The target is a PaaI family thioesterase from Rhodococcus opacus.

Target sequence: MPTADVVTPPLGMDQHDAYRPDWLREVIGIRNVRTETDKITLTIRPERGICNHLGIVHGGLHITLIDHVMCGVLSSTRPDRYELLDLSLVYHRPASLLTEPDLVLHAVIDRQGRRITTVTASIASRSGRILTTAHGTFVPDGNA

Starting nanobody, numbered sequentially along the chain: EVQLVESGGGLVQAGGSLRLSCVASGITSGLENVAWYRQPPGNERDWVATILYEAPFEADSVKGRFTVSRDNAKNTLYLQMNSLEPEDTATYYCWDQENDIWGQGTLVTVSS

Co-folded model of the target and the binder:
């Protein structure tokens, strides 16, 4: 499984494969990726366009970032594709890119059974301030 | 009750090295929520480094020169400071983010 680096379009993307479902990776500005057996940590510097006029990341974008890092740990460490079935998320602090332009996304696969895989994730500042935590339930996308 | 005690500060020549220690007692969330800050004379406290998700994070101004590490058995967070410059002169503090508790600080003076 490749790491969750920023993926440039394949060679000839402008002719061979014009569609890439992961355009979000380019917007979030991945600066560093660390993958271990059941966990991933991303350091990102997102574009300011994901913020409101006060430099605060919109609440819906927290959900998007959490989904991204959860999918990242699964795609980087497992061969199957997964669908998110359920997500529970808690906002602890606002994410201000004016004061902390880098965010640290982290996801851990807690449990992997035949039918259900659970993942926990968080968004934090580099100094360790926890901004958002989440728990997600995934099912394999394999109707074969 | 949470207490943080820094040690290892002192006077050092430019280009030298020091290792700071932060011993934590009564911590509730482990060392992941304990960070190194520094306060240069006459300035505000600046974040320096922390261990988060078992990975080190250092401020851009010290990356490559300072290394943060921890020993969970001793509840101790370390800051290895190499290639010290006069601009690194500051009182260095540990901060427990969850409880908003600071240690007393340890002074580092880097002479030219």

All structures and effects on binding described here were computed, and none was measured in an experiment.

The first candidate combined T50I, Y53G and Q97K. In the starting design, our initial reference, the binder's Thr50 lay against target Ser127 and its Gln97 against target Arg129. Its Tyr53, in CDR2, rested on the target's Val104, His106 and Ala124 and hydrogen-bonded to Ser122. Predicted binding was greatly reduced, and no reliable complex emerged. Removing the ring and placing a lysine near an arginine were both plausible liabilities.

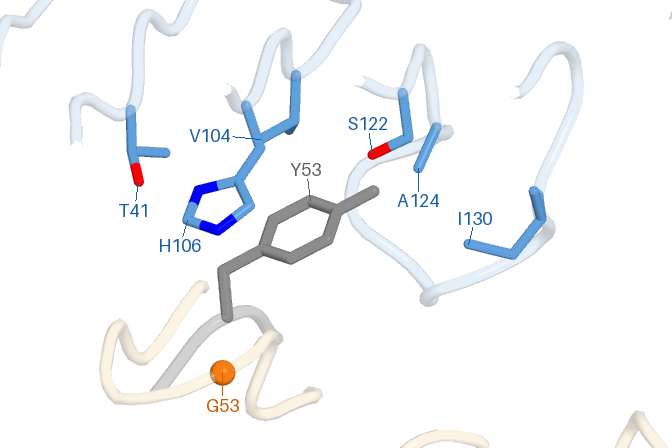
Y53G is shown near target Val104, His106, Ser122 and Ala124, with the old side chain gray, the new one orange and target residues blue. Only one of the repeated predictions is pictured each time, with dashes for its possible hydrogen bonds; only those that persist from model to model count as bonds in the text.

Next came T50S, L52F and W95K. The binder's Thr50 had touched target Ser127, its Leu52 target Val104 and Gly128, and its Trp95 target Arg129. This candidate was predicted to bind far worse. Ser50 added a hydrogen bond to the backbone of target Arg126, and Phe52 reached further, to target His106, Ala124 and Ile130. But the pose shifted, Lys95 found no lasting partner, and binder Tyr53 lost target Val104 and Ser122. The bulkier ring may have displaced its neighbor.

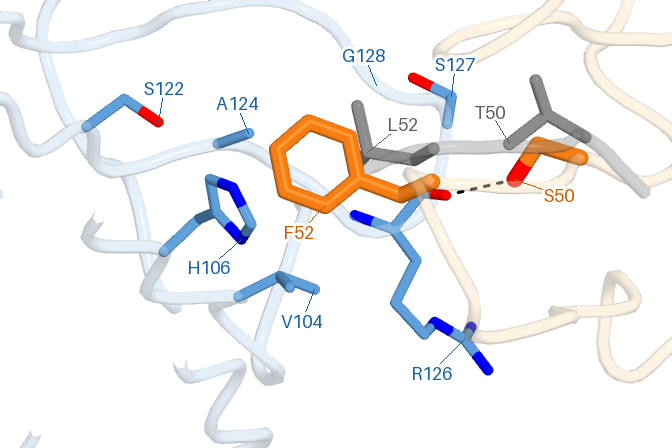
L52F and T50S are shown with target Val104, His106, Ala124, Arg126 and Ser127.

E54V was then paired with F57G. The binder's Glu54 had formed a salt bridge with target Lys39 and a backbone hydrogen bond to Arg34, while sitting near the like charge of target Glu36. Its Phe57 had leaned on target Val104 and Arg126. Predicted binding fell sharply, leaving the docking uncertain. Losing a salt bridge and an aromatic surface together may have left CDR2 too little to hold.

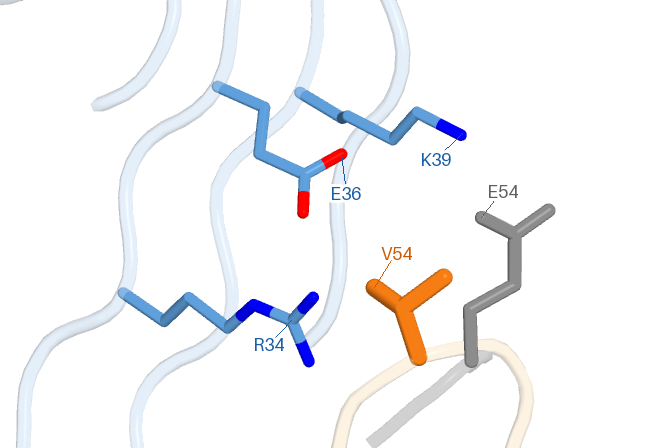
E54V is shown beside target Arg34, Glu36 and Lys39.

E54L, on its own, replaced that same glutamate between target Lys39 and Glu36. Predicted binding was essentially unchanged, and the reference stayed. Leu54 kept the backbone bond to target Arg34 and spread across the target's strand residues Arg34, Thr35, Glu36, Lys39, Ile40 and Thr41, while binder Tyr53 slipped off target Val104. Packing and relief from repulsion apparently offset the lost salt bridge, a reminder that charged residues also offer nonpolar stems.

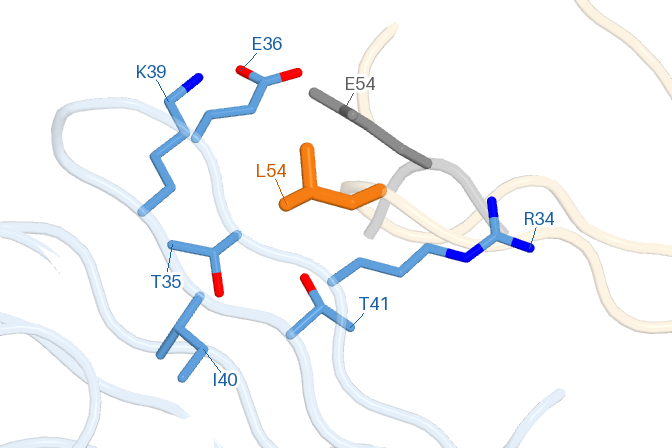
E54L is shown with target Arg34, Thr35, Glu36, Lys39, Ile40 and Thr41.

L52K and A55K introduced lysines where the binder's Leu52 had met target Val104 and Gly128, and its Ala55 target Arg34. The candidate was predicted to bind much worse and could not be placed with confidence. One charge would have faced a largely nonpolar patch and the other an arginine, so either could have been responsible.

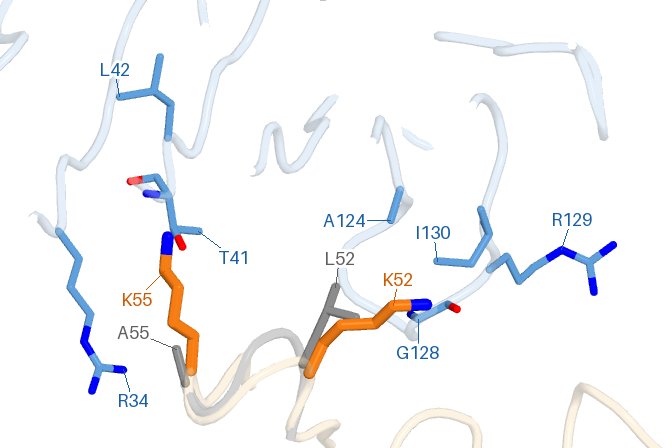
L52K and A55K are shown near target Arg34, Thr41, Ala124 and Gly128.

Another candidate carried N33H, L52K and Y53H. The binder's Asn33, in CDR1, had only grazed target Gly128, whereas its Leu52 and Tyr53 together covered the patch around target Val104, His106 and Ala124. Predicted binding dropped steeply, again without a dependable model. Making that cover more polar was a likely cost, though no swap was isolated.

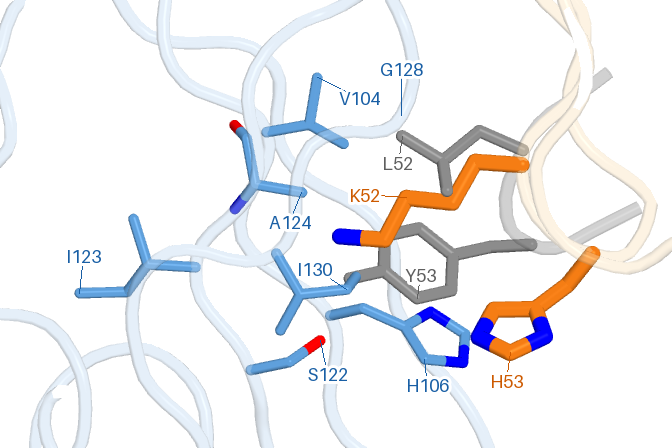
L52K and Y53H are shown with target Val104, His106, Ser122, Ala124 and Gly128.

Y53N changed only the binder's tyrosine that lay over target Val104, His106 and Ala124 and bonded to Ser122. That alone greatly reduced predicted binding and left no convincing pose. Asparagine can hydrogen-bond, but it probably lacked the reach and broad face needed to cover these strands.

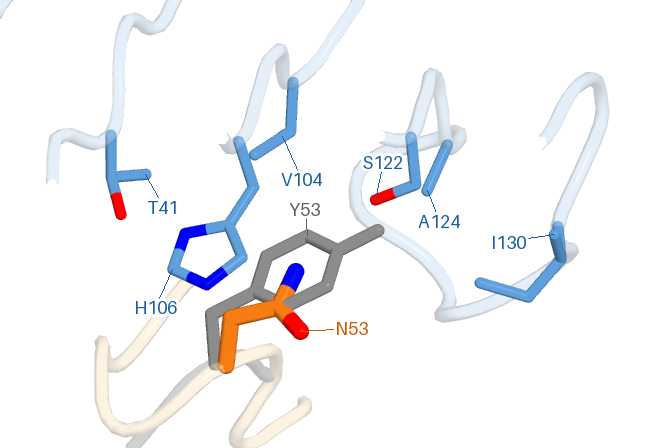
Y53N is shown against target Val104, His106, Ser122 and Ala124.

E54V was also tried singly, removing the binder's salt bridge to target Lys39. It was predicted to bind worse. Val54 touched only target Glu36, the backbone bond to target Arg34 was gone, and binder Tyr53 lost target Val104. Unlike leucine, the short, branched valine seemed unable to reach enough surface to repay the salt bridge.

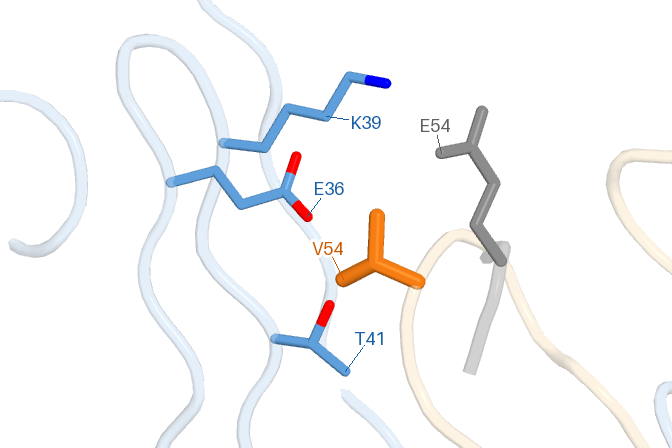
E54V is shown beside target Glu36, Lys39 and Thr41.

A55D, F57L and Q97T altered binder residues that had touched, respectively, target Arg34, target Val104 and Arg126, and target Arg129. Predicted binding was reduced. Asp55 gained a salt bridge to target Arg34 and a hydrogen bond to Thr41, but came close to the target's acidic Glu36. Leu57 retained only target Arg126, and Thr97 bonded to the backbone of target Gly128. Elsewhere, binder Asp60 lost its salt bridge to target Arg126, and binder Leu52 left target Gly128. These losses and the repulsion may have outweighed the new bonds.

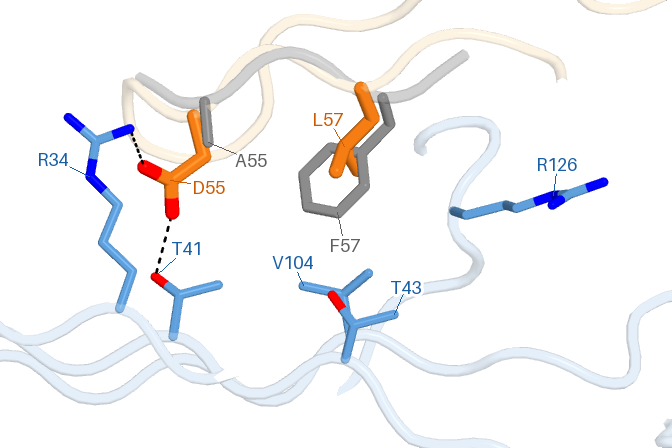
F57L and A55D are shown with target Arg34, Thr41, Val104 and Arg126.

Y53R and P56V replaced the binder's tyrosine over target His106 and a proline that had just brushed target Arg34. The candidate was predicted to bind far worse, with no settled binding mode. A flexible, charged arginine was probably a poor substitute for the ring, and losing proline could also have loosened the loop.

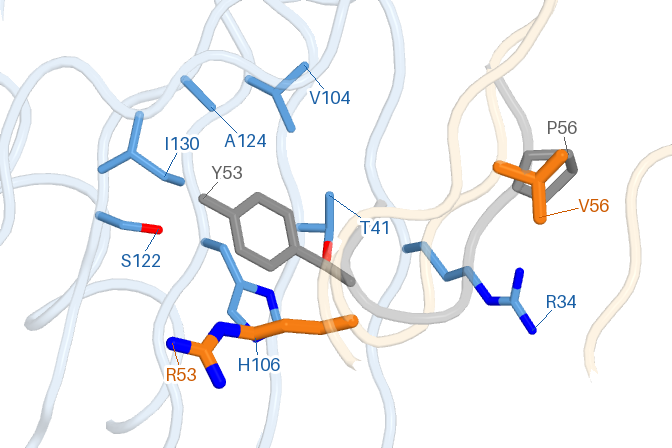
Y53R and P56V are shown near target Arg34, Val104, His106 and Ser122.

L52V, Y53M and F57I put different hydrophobic side chains at binder positions that had all contacted target Val104. Predicted binding suffered a large loss, and no trustworthy complex was found. Hydrophobicity alone was apparently insufficient, perhaps because shortening the leucine and removing both rings spoiled the fit.

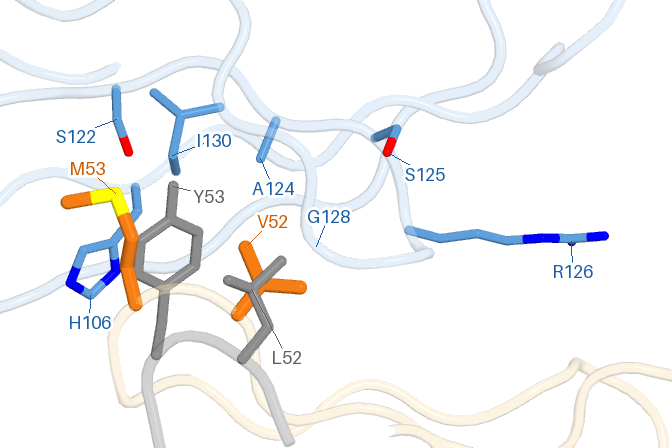
Y53M and L52V are shown with target His106, Ser122, Ala124 and Gly128.

T50V and Y53F each removed a binder hydroxyl while roughly preserving shape, one beside target Ser127 and the other at the hydrogen bond to target Ser122. Predicted binding was much reduced, and the placement became uncertain. At least one hydroxyl probably mattered, but the paired swaps could not show which.

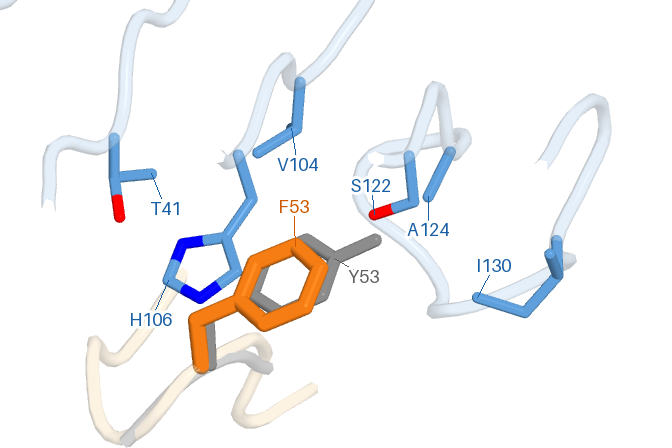
Y53F is shown near target Val104, His106, Ser122 and Ala124.

Q97N shortened the binder's CDR3 glutamine that had rested against target Arg129. Predicted binding improved, and this candidate became the reference. Asn97 hydrogen-bonded to the backbone of target Ser127 and Gly128, and binder Asn33 also bonded to that glycine's backbone, although binder Leu52 lost target Val104. The shorter amide seemed better placed to meet the exposed peptide groups of this target loop.

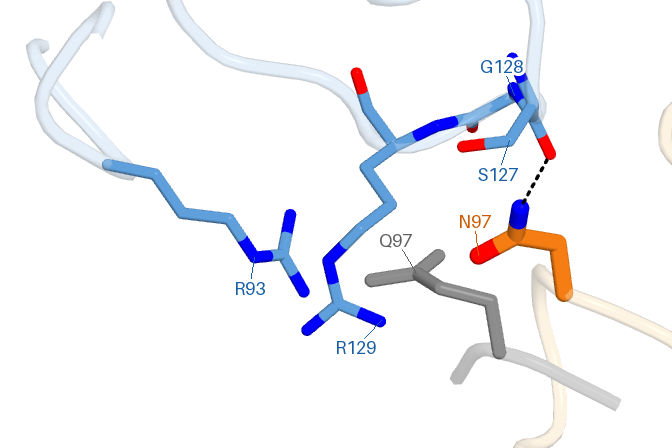
Q97N is shown beside target Ser127, Gly128 and Arg129.

T50G, E54D and F57L were made on that background. The binder's Thr50 now bonded to the backbone of target Arg126 and Ser127, its Glu54 still paired with target Lys39, and its Phe57 lay against target Val104 and Arg126. This candidate was predicted to bind far worse and gave no credible pose. Glycine removed the threonine's hydroxyl, and aspartate may have fallen short of the lysine while remaining near target Glu36.

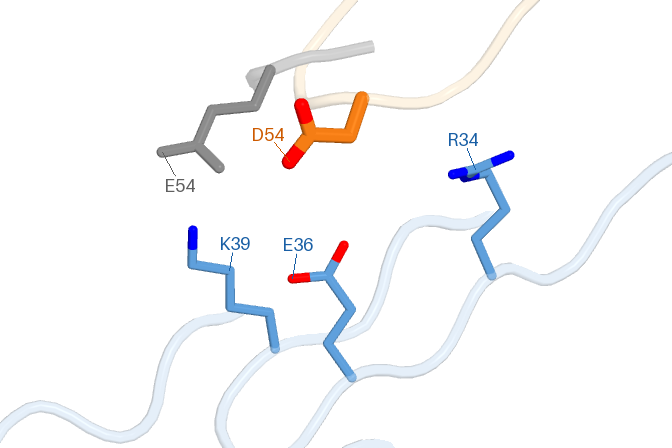
E54D is shown with target Arg34, Glu36 and Lys39.

E54L returned alongside D100E. The binder's Glu54 had remained between target Lys39 and Glu36, while its Asp100 had no persistent contact. The pair was predicted to bind better and was carried forward as the reference. Leu54 again covered the target strands from Arg34 to Glu36 and Lys39 to Thr41, now with backbone bonds to both Arg34 and Thr41. Binder Leu52 regained target Val104 as binder Tyr53 lost it, and Glu100 stayed clear of the target. The leucine was the more obvious contributor, but it had been neutral earlier, so Asn97 or an indirect effect of Glu100 may have mattered.

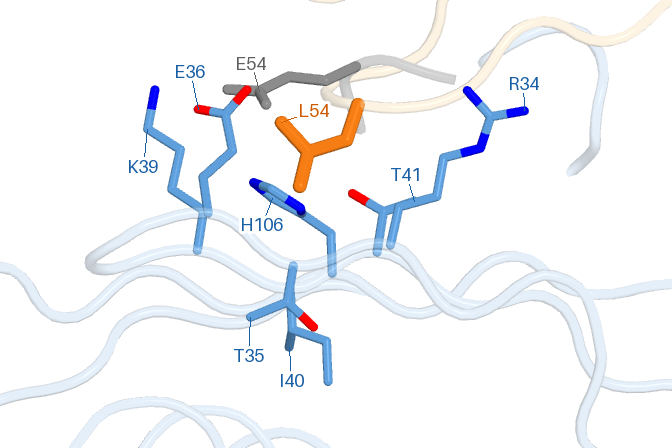
E54L is shown against target Arg34, Thr35, Glu36, Lys39, Ile40 and Thr41.

S29G, P56T and F57T followed. The binder's Ser29 had made no consistent contact, its Pro56 had skimmed target Arg34, and its Phe57 had touched target Val104 and Arg126. Predicted binding improved, making this the new reference. Thr57 stayed against target Arg126 and hydrogen-bonded to its backbone, while neither Gly29 nor Thr56 engaged the target steadily. The backbone of binder Glu58 also bonded to target Arg126, and binder Leu52 reached target Ala124, although binder Leu54 lost its bond to target Arg34. A closer polar fit around the arginine was a plausible reason, without any single swap earning the credit.

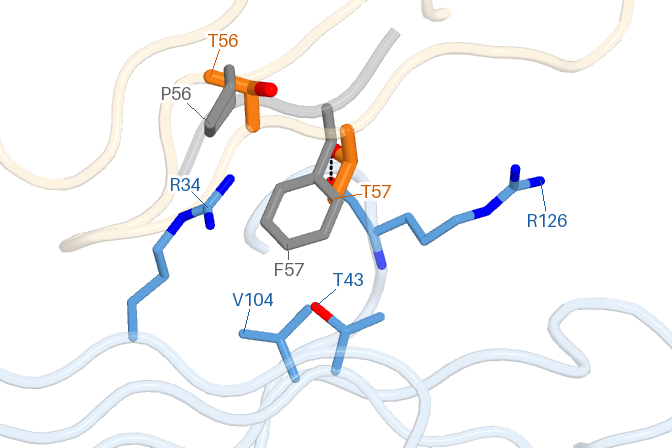
F57T and P56T are shown with target Arg34, Thr43, Val104 and Arg126.

That candidate was the best overall, carrying S29G, E54L, P56T, F57T, Q97N and D100E. It was predicted to bind far better than the start, with a confidently modelled interface.

Final sequence: EVQLVESGGGLVQAGGSLRLSCVASGITGGLENVAWYRQPPGNERDWVATILYLATTEADSVKGRFTVSRDNAKNTLYLQMNSLEPEDTATYYCWDNENEIWGQGTLVTVSS

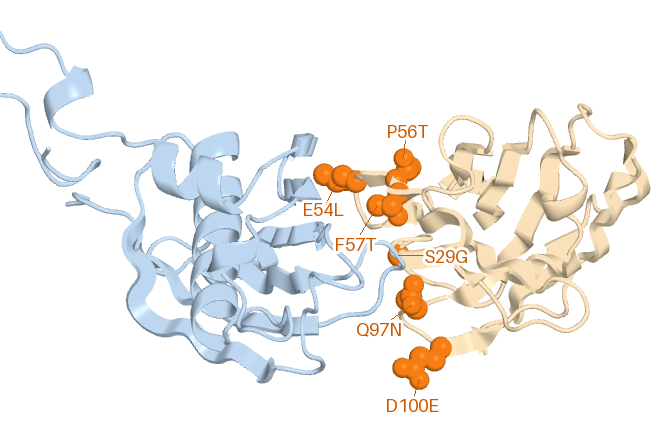
The final complex is shown with the target pale blue, the binder pale orange and the side chains that differ from the start as orange spheres.

Taken together, the predictions favored polar partners for the target loop from Arg126 to Gly128. The binder's Asn33, Thr50, Thr57 and Asn97 supplied short side chains that could hydrogen-bond to its backbone. Binder Trp47 lay against the same loop, while the binder's Glu58 backbone and Asp60 carboxylate held target Arg126.

On the neighboring strands, the predictions favored well-fitted bulk from the binder: Leu52 against target Val104 and Ala124, Tyr53 over target His106, and Leu54 across the surface around target Glu36 and Lys39. Every candidate that replaced binder Tyr53 was predicted to bind far worse, although only asparagine was tested alone and the tyrosine's bond to target Ser122 was absent from the final model. At binder position 54, leucine could replace the salt bridge, whereas valine seemed too short.

The predictions argued against lysines near the target's arginines or nonpolar patch, and against replacing binder Thr50 or Leu52, though those warnings all came from combined swaps. New contacts did not ensure better predicted binding when established ones were lost along the way.